Interviewer: The target is coenzyme A pyrophosphatase from Intestinibaculum porci: MKKSVGPSPRMTLNQAIEEVYKGRQGRRIKRESAVLLPLIEEDGSLSLLYEVRSYQLSSQPGEVCFPGGRMEGHESRQETAVRETCEELLIKPEAIEVIGGMDSFELGNGAIVWPYIGKIKGSYSYSQDEVDHLFKVPLTWLCANIPQQYKLTQQTIPDPHFPIERLPGGKDYQWLEKTRDVYMYLFQDEVIWGLTADITHAFIESIKAITF

The starting nanobody, numbered sequentially like the target, is: QVQLVESGGGLVQAGDSLRLSCAASGRSISEFSMGWFRQALGKEREFVAVIRGISGRTYYTDSVKGRFTISRDNAKNTVYLQMNSLKPEDTAVYYCARGAPFPGSGLFSPSGYDYWGQGTQVTVSS

In silico complex, binder last:
Amino acid sequence: MKKSVGPSPRMTLNQAIEEVYKGRQGRRIKRESAVLLPLIEEDGSLSLLYEVRSYQLSSQPGEVCFPGGRMEGHESRQETAVRETCEELLIKPEAIEVIGGMDSFELGNGAIVWPYIGKIKGSYSYSQDEVDHLFKVPLTWLCANIPQQYKLTQQTIPDPHFPIERLPGGKDYQWLEKTRDVYMYLFQDEVIWGLTADITHAFIESIKAITF
Amino acid sequence: QVQLVESGGGLVQAGDSLRLSCAASGRSISEFSMGWFRQALGKEREFVAVIRGISGRTYYTDSVKGRFTISRDNAKNTVYLQMNSLKPEDTAVYYCARGAPFPGSGLFSPSGYDYWGQGTQVTVSS
């Protein structure tokens, strides 16, 4: 057995393994977020409030979303949805009447999103650092307008120098493809798609099932 | 099919104002984003201003904010660019464009626009 050339080890590999792992249980490494579906009531009519992300942001500039974000500290999912909504709409928690939560949504990267439904009381605004503008969509419009449905396929494209010939099957190696359905609502100048549209669609279908 | 025709360009002095017009024919510009772009000699075409079709929301490149105003008159099927406090750096060929109905972030790039005018020259002397 050839001797390894390099710095002298501080301990044996067996000792290192024991030092790092003995008695250790792995931790769950999943990211969880919560969002709020803000209901706005005007003259007896209900609307959902959406944010358009600032075009200055590095992530998803100009995309439509609900207020929300990652869970922090020891917050519950609901506390996260409320906190993020207060920060983004510049309101106090007392302005939010939480009605309830929806089933979770799993993102393509394995992250989990927990939606909550809440009524916003009084006036609201937003910080232009994070939000370009807000818009409302009447629930009656959402009930009457079927979203467009499309398929998105994710494919693996290996590095040009990836030594595919070393895999079973060589150049004929069958990479997994992931195909998913996405919904799209086209409202005035706005495009609501992806996760935000999926959450909207699930919410609307649930209320339509008991109303009509 | 839509045709866009710009007018109102010309030679002016620094500090002057100029109003560009973009008349559309063939189809309505209602409900479409309408933009102004400019191309200086030796440079790429750059975003100047856009107005959304339904909301009327406007966006401007930083160098023209507070000086330029985009507007539209749907009854005349026309878009305007009011250019105040002109600077020599504003010298360019100005293009009117009609965007796709839902261009997303392409709103600020030529790729988000399906139809283009021929351009009108604006020259600002010092």

Designer: The structures and binding effects here are model predictions, so experiments might show something different.

Interviewer: What happens when the nanobody's Arg52 changes to Thr?

Designer: Arg52, in CDR2, rests against the target's Asp189 and hydrogen-bonds to its backbone. The mutant is far less likely to bind, by the model. It has no reliable pose, but threonine is probably too short to make that bond, and it lacks a charge to complement the aspartate.

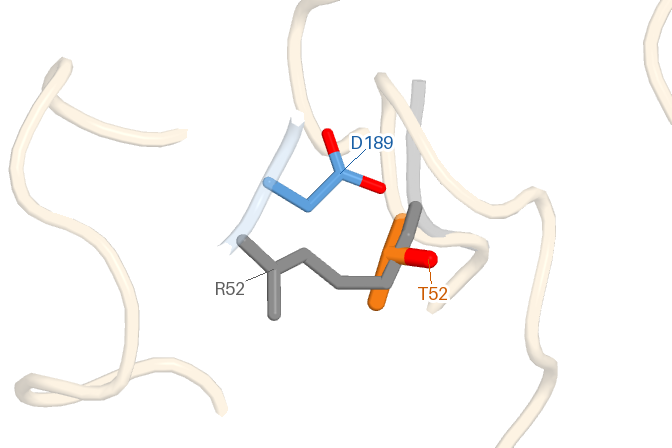
Arg52 to Thr laid onto the earlier design's pose, with the old side chain gray, the new one orange and the target's Asp189 blue. Each close-up shows one of several predicted models, with close polar atoms joined by dashes; the text follows the consensus of the predictions, so the two can differ.

Interviewer: What about Ser105 to Asp with Phe108 to Trp, in CDR3?

Designer: Ser105 grazes the target's Pro61, and Phe108 lies against its Tyr55. The pair brings a large predicted loss. With no dependable placement, I cannot separate the added charge from the larger ring.

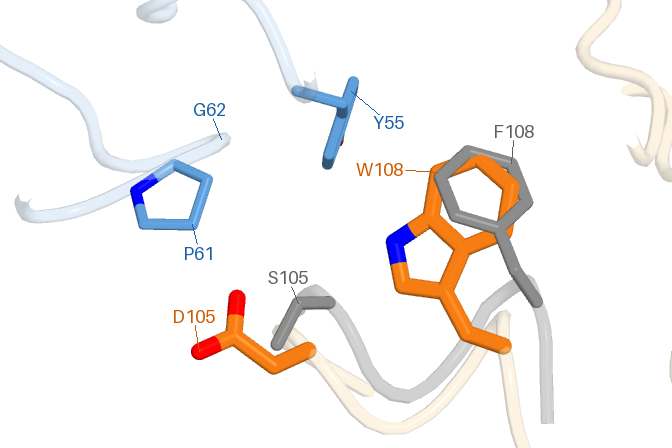
Ser105 to Asp and Phe108 to Trp, with the target's Tyr55, Pro61 and Gly62.

Interviewer: And Arg57 to His, in CDR2?

Designer: Arg57 leans on the target's His133. Predicted binding is reduced, so the starting design remains the current lead. The new contacts are uncertain, though histidine may lack the reach or charge that suits this strand, which also carries Asp132.

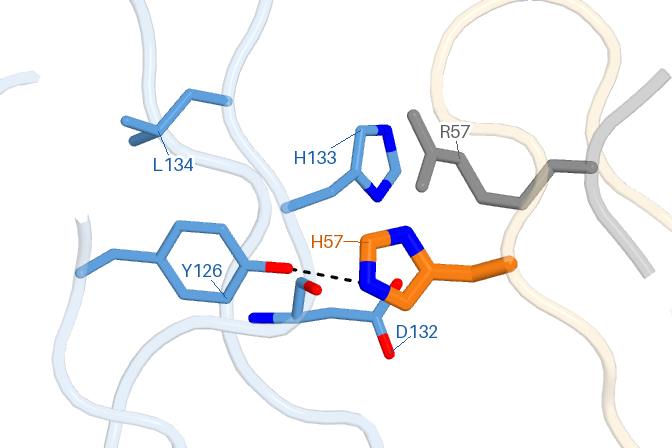
Arg57 to His, with the target's Tyr126, Asp132, His133 and Leu134.

Interviewer: How does Pro101 to Arg fare?

Designer: This CDR3 proline has no lasting contact with the target. The change gives a predicted gain, and the mutant becomes the current lead. Arg101 has no stable partner either, and the nanobody's Phe102 loses touch with the target's Glu190, so contacts don't explain the gain. A positive charge may suit the acidic surface nearby.

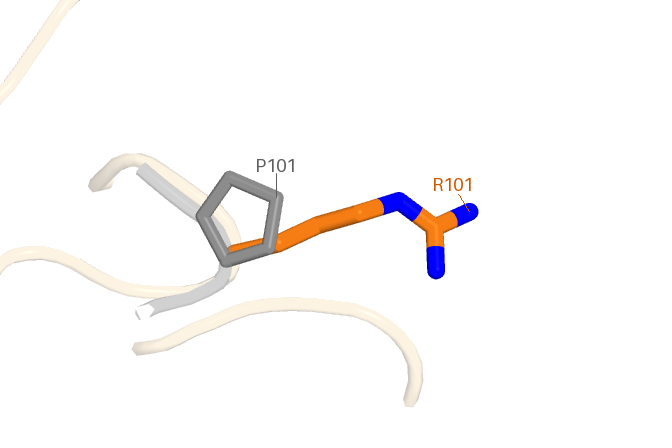
Pro101 to Arg, with no target residue close enough to draw.

Interviewer: With Arg101 in place, what does Ile54 to Ser do?

Designer: Ile54, in CDR2, sits against the target's Gln188, while its backbone hydrogen-bonds to Asp189. Predicted binding is sharply reduced. No clear pose emerges, but serine plausibly offers too little surface to cover the glutamine.

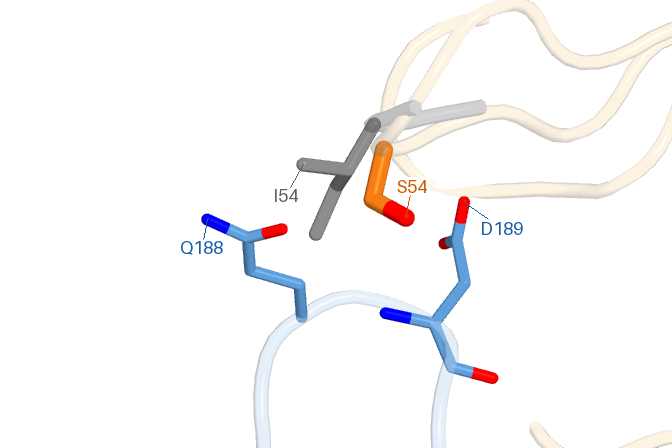
Ile54 to Ser laid onto the earlier design's pose, with the target's Gln188 and Asp189.

Interviewer: Suppose Arg57 to Lys comes with Leu107 to Ile.

Designer: Arg57 lies along the target's His133, and Leu107, in CDR3, brushes its Tyr55. By the model, this mutant is much less likely to bind, and its placement is unresolved. Lysine keeps the charge but lacks arginine's flat end group, which might matter, although either change could be responsible.

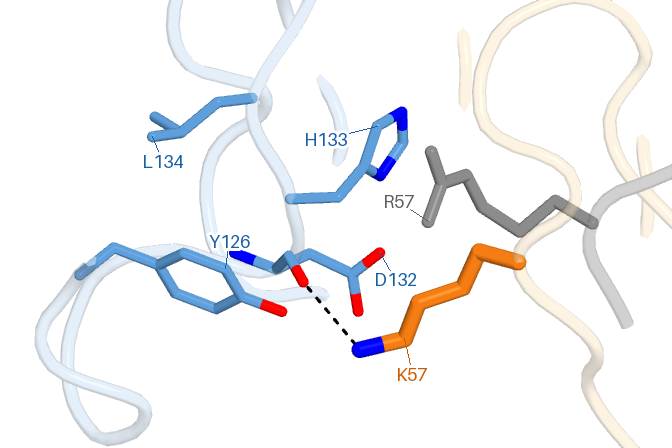
Arg57 to Lys, with the target's Tyr126, Asp132, His133 and Leu134.

Interviewer: What about Ile54 to Tyr?

Designer: The isoleucine touches the target's Gln188 and bonds through its backbone to Asp189. Predicted binding is improved, and Tyr54 joins Arg101 in the current lead. Tyrosine keeps both contacts and adds a hydrogen bond to Gln188, while the nanobody's Phe102 regains the target's Glu190. A broad ring with a polar tip seems well suited to the glutamine's amide.

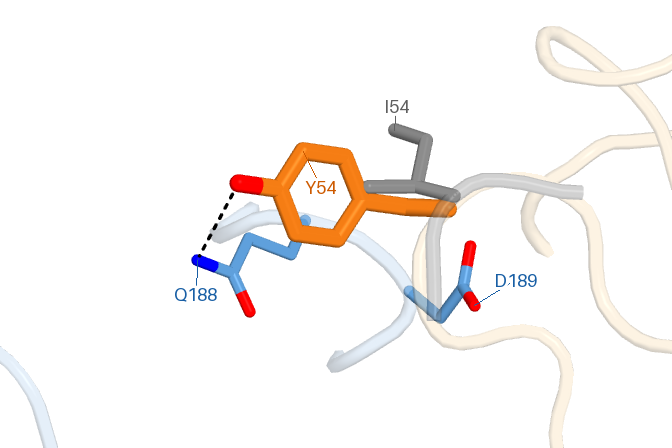
Ile54 to Tyr, with the target's Gln188 and Asp189.

Interviewer: And Gly56 to Asn together with Arg57 to Gly?

Designer: In CDR2, Gly56 skims the target's Asp189, and Arg57 now hydrogen-bonds to His133 as well as resting on it. The predicted loss is large, with no trustworthy pose. Removing the arginine side chain probably costs those contacts, though replacing Gly56 could also strain the loop.

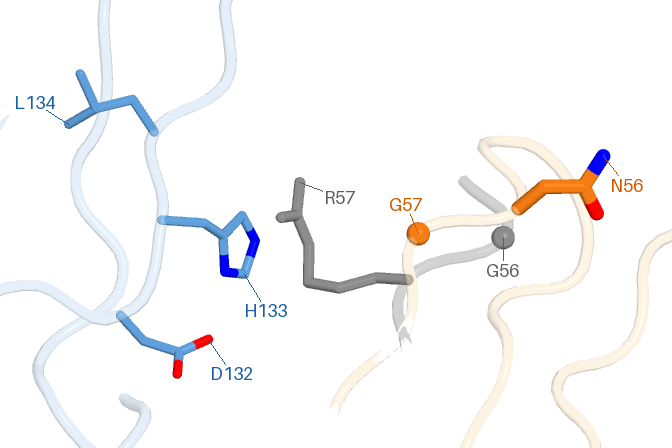
Gly56 to Asn and Arg57 to Gly, with the target's Asp132, His133 and Leu134.

Interviewer: What does Tyr54 to His do?

Designer: Tyr54 covers and hydrogen-bonds to the target's Gln188, with a backbone bond to Asp189. The mutant is less likely to bind, by the model. Histidine keeps the packing and backbone bond but loses the bond to Gln188, perhaps because it is shorter. The nanobody's Phe102 also parts from the target's Glu190.

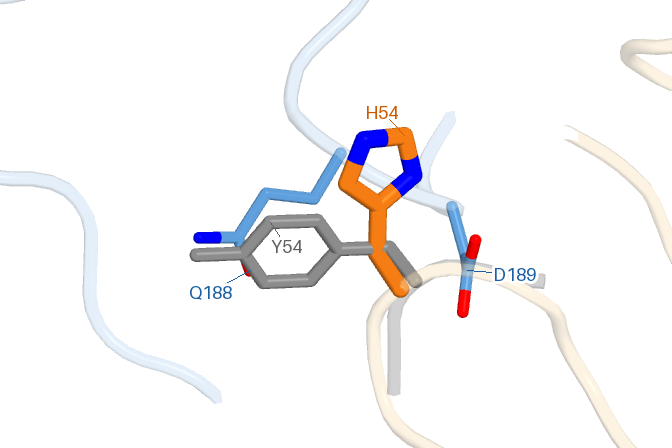
Tyr54 to His, with the target's Gln188 and Asp189.

Interviewer: How about its CDR2 neighbour, Gly53 to Leu?

Designer: Gly53 only just meets the target's Asp189. Predicted binding is greatly reduced. Leu53 makes a backbone hydrogen bond to Asp189, but the nanobody loses its bonds from Tyr54 to Gln188 and Arg57 to His133, along with Phe102's contact with Asp189. The added bulk probably shifts the surrounding interface.

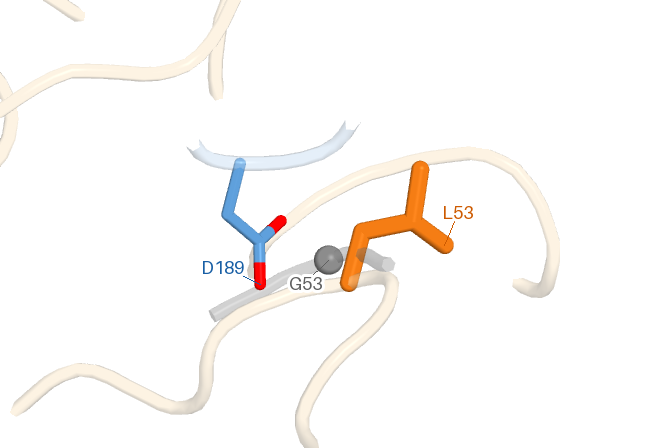
Gly53 to Leu, with the target's Asp189.

Interviewer: What comes of Ser28 to Pro, in CDR1, with Ala100 to Asp, in CDR3?

Designer: Neither original residue touches the target consistently. The mutant is more likely to bind, by the model, and both changes enter the current lead. Neither new residue makes a lasting contact, and the nanobody's Arg57 loses its hydrogen bond to the target's His133, so the contacts offer no explanation. Either change might influence loop shape.

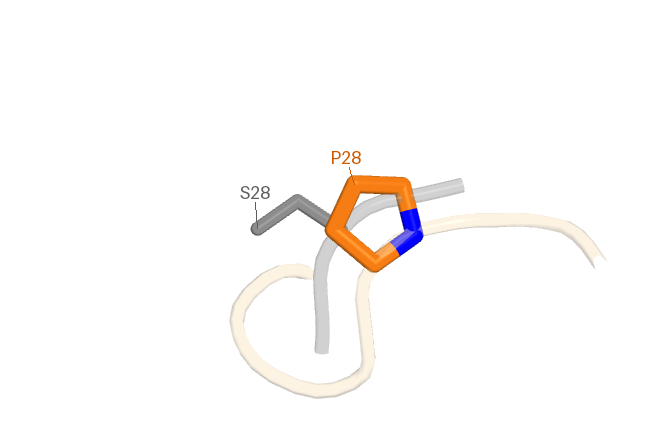
Ser28 to Pro, with no target residue close enough to draw.

Interviewer: And the nanobody's Ser55 to Phe?

Designer: This CDR2 serine hydrogen-bonds to the target's Asp189 through both backbone and side chain. There is a large predicted loss. Phe55 keeps only the backbone bond and settles against the target's Gln188, whose backbone gains a bond from Arg101. Meanwhile the nanobody's Tyr54 loses Gln188, and its Arg52 stops packing against Asp189. The ring appears to displace Tyr54 while sacrificing a useful hydroxyl.

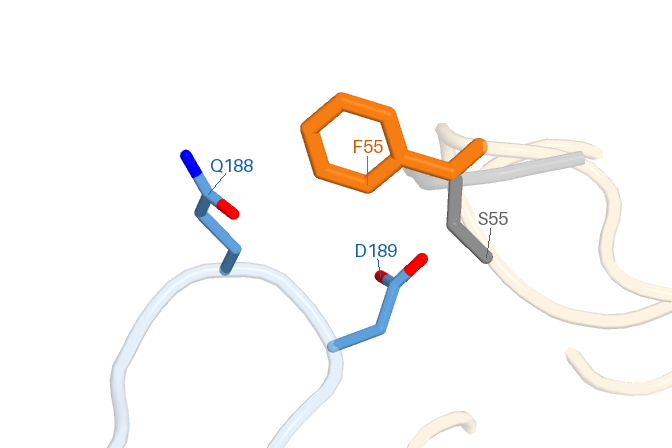
Ser55 to Phe, with the target's Gln188 and Asp189.

Interviewer: What about Tyr54 to Lys with Arg101 to Leu?

Designer: Tyr54 bonds to the target's Gln188 and Asp189, both of which Arg101 now lightly touches. Predicted binding is strongly reduced. Lys54 still lies against Gln188 but makes neither hydrogen bond, and Leu101 meets Asp189. The lost bonds may matter, as may a greasy side chain beside a carboxylate.

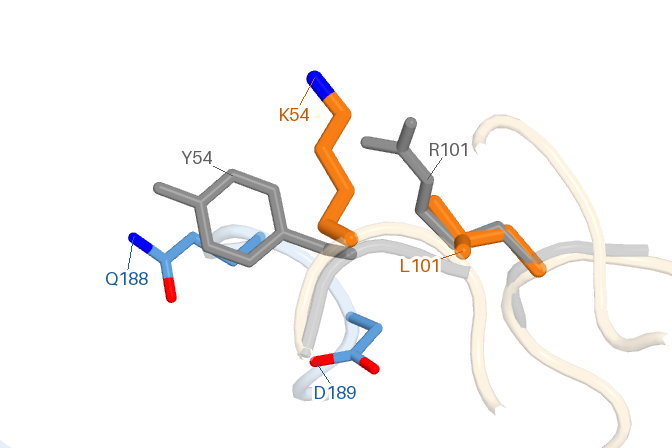
Tyr54 to Lys and Arg101 to Leu, with the target's Gln188 and Asp189.

Interviewer: How does Tyr59 to Asp turn out?

Designer: Tyr59, in CDR2, nestles against the target's Tyr55 and Asp132 and hydrogen-bonds to the latter. The model makes this mutant far less likely to bind and cannot place it reliably. Losing the ring and putting a negative charge near Asp132 are both plausible causes.

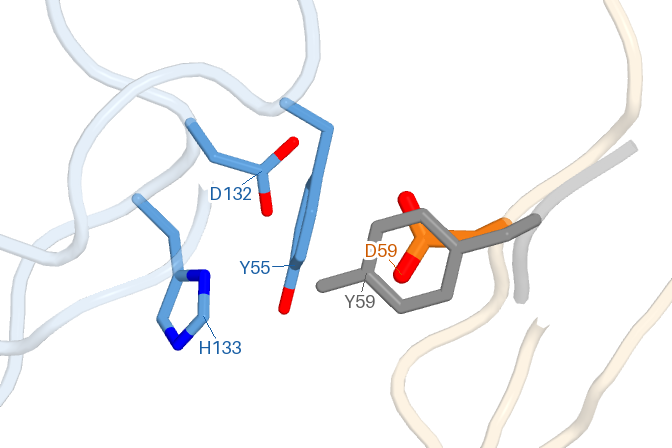
Tyr59 to Asp, with the target's Tyr55, Asp132 and His133.

Interviewer: And Phe102 to Met, in CDR3?

Designer: Phe102 spans the target's Leu186, Asp189, Glu190 and Val191. The result is a predicted loss. Methionine keeps all but Glu190, and the nanobody's Arg101 gains a bond to the backbone of the target's Gln188. A flexible chain probably covers this partly hydrophobic patch less well than a ring.

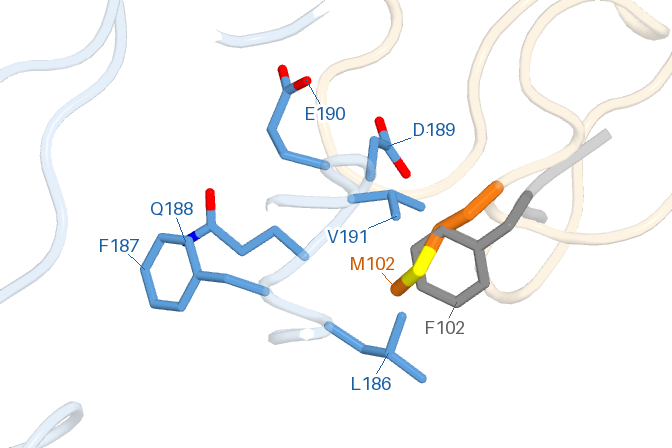
Phe102 to Met, with the target's residues from Leu186 through Val191.

Interviewer: What about Phe102 to Thr?

Designer: The change removes the same ring from the target's Leu186, Asp189, Glu190 and Val191. Predicted binding is reduced. Threonine holds no steady contact, presumably being too short, although the nanobody's Arg101 now rests on Asp189.

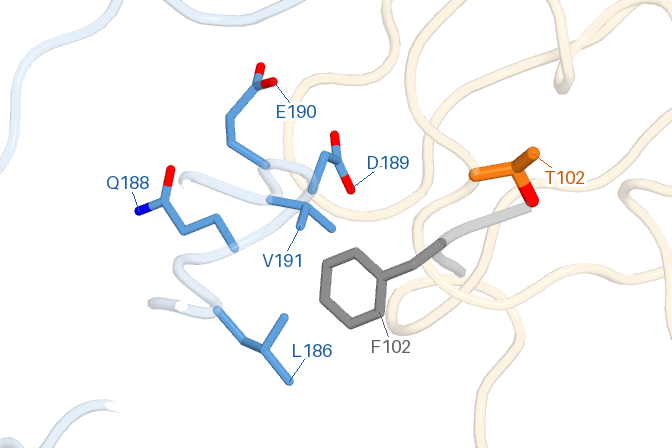
Phe102 to Thr, with the target's Leu186, Gln188, Asp189, Glu190 and Val191.

Interviewer: What does Phe108 to Val do?

Designer: Phe108 presses on the target's Tyr55. The change brings a large predicted loss. Valine still touches Tyr55, but the nanobody loses Tyr59's bond to Asp132 and Tyr54's backbone bond to Asp189. Its Tyr54 instead packs against Asp189, while its Asp62 and Arg101 bond to the target's Gln56 and Gln188 backbone, respectively. The smaller side chain may let the nanobody tilt into a poorer fit.

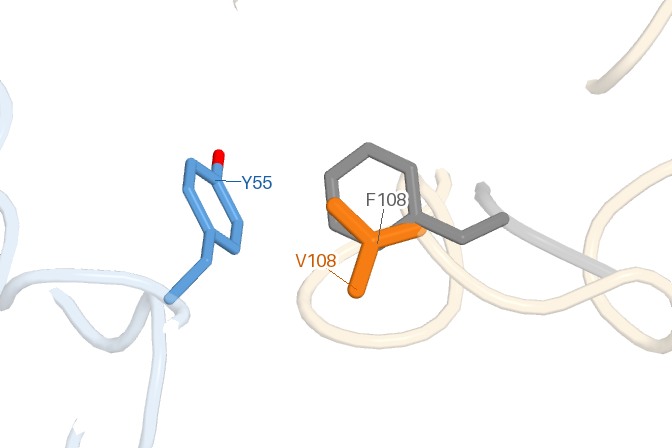
Phe108 to Val, with the target's Tyr55.

Interviewer: And Tyr54 to Asn?

Designer: Tyr54 lies on the target's Gln188 and bonds to it and to Asp189. This mutant is much less likely to bind, by the model. Asparagine keeps the packing and backbone bond, and the nanobody's Arg57 regains its bond to the target's His133, but the bond to Gln188 disappears. Polarity without tyrosine's size seems insufficient.

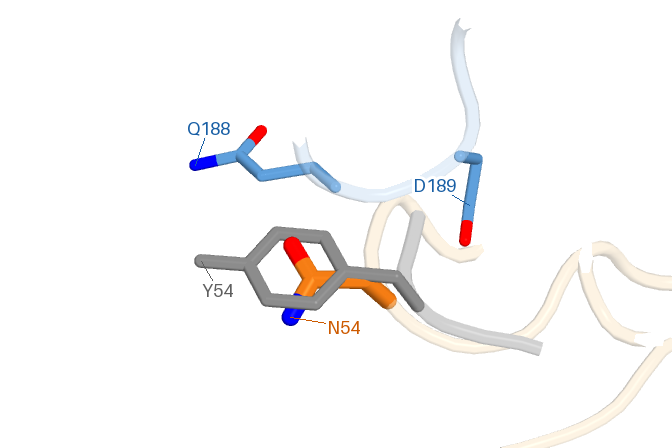
Tyr54 to Asn, with the target's Gln188 and Asp189.

Interviewer: Which design comes out best overall?

Designer: The one carrying Ser28 to Pro, Ile54 to Tyr, Ala100 to Asp and Pro101 to Arg. Its predicted binding is greatly improved over the start, with moderate confidence in the modelled interface. Its sequence is: QVQLVESGGGLVQAGDSLRLSCAASGRPISEFSMGWFRQALGKEREFVAVIRGYSGRTYYTDSVKGRFTISRDNAKNTVYLQMNSLKPEDTAVYYCARGDRFPGSGLFSPSGYDYWGQGTQVTVSS

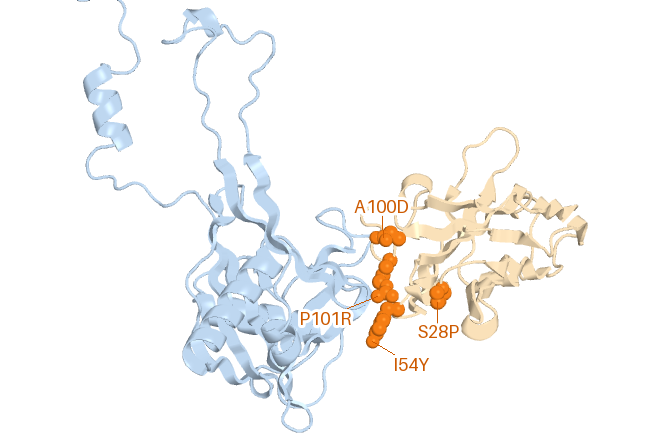
The whole final complex, with the target pale blue, the nanobody pale orange and the side chains that differ from the start as orange spheres.

Interviewer: So what does this target want from a binder?

Designer: The predictions favor a CDR2 that grips the target's Gln188 and Asp189 loop, using a long, positive Arg52, a compact Gly53, a hydrogen-bonding ring at Tyr54 and a small hydroxyl at Ser55. They also favor Arg57 against the target's His133, and aromatic rings elsewhere: Tyr59 on the target's Tyr55 and Asp132, Phe108 on that same tyrosine, and Phe102 across its Leu186 and Val191. The nanobody's Arg101, and Pro28 with Asp100 as a pair, are favored for reasons the contacts leave open. The predictions argue against shrinking the contact rings, replacing Arg52 or Arg57, adding bulk at nanobody positions 53 or 55, and putting an acid at position 59.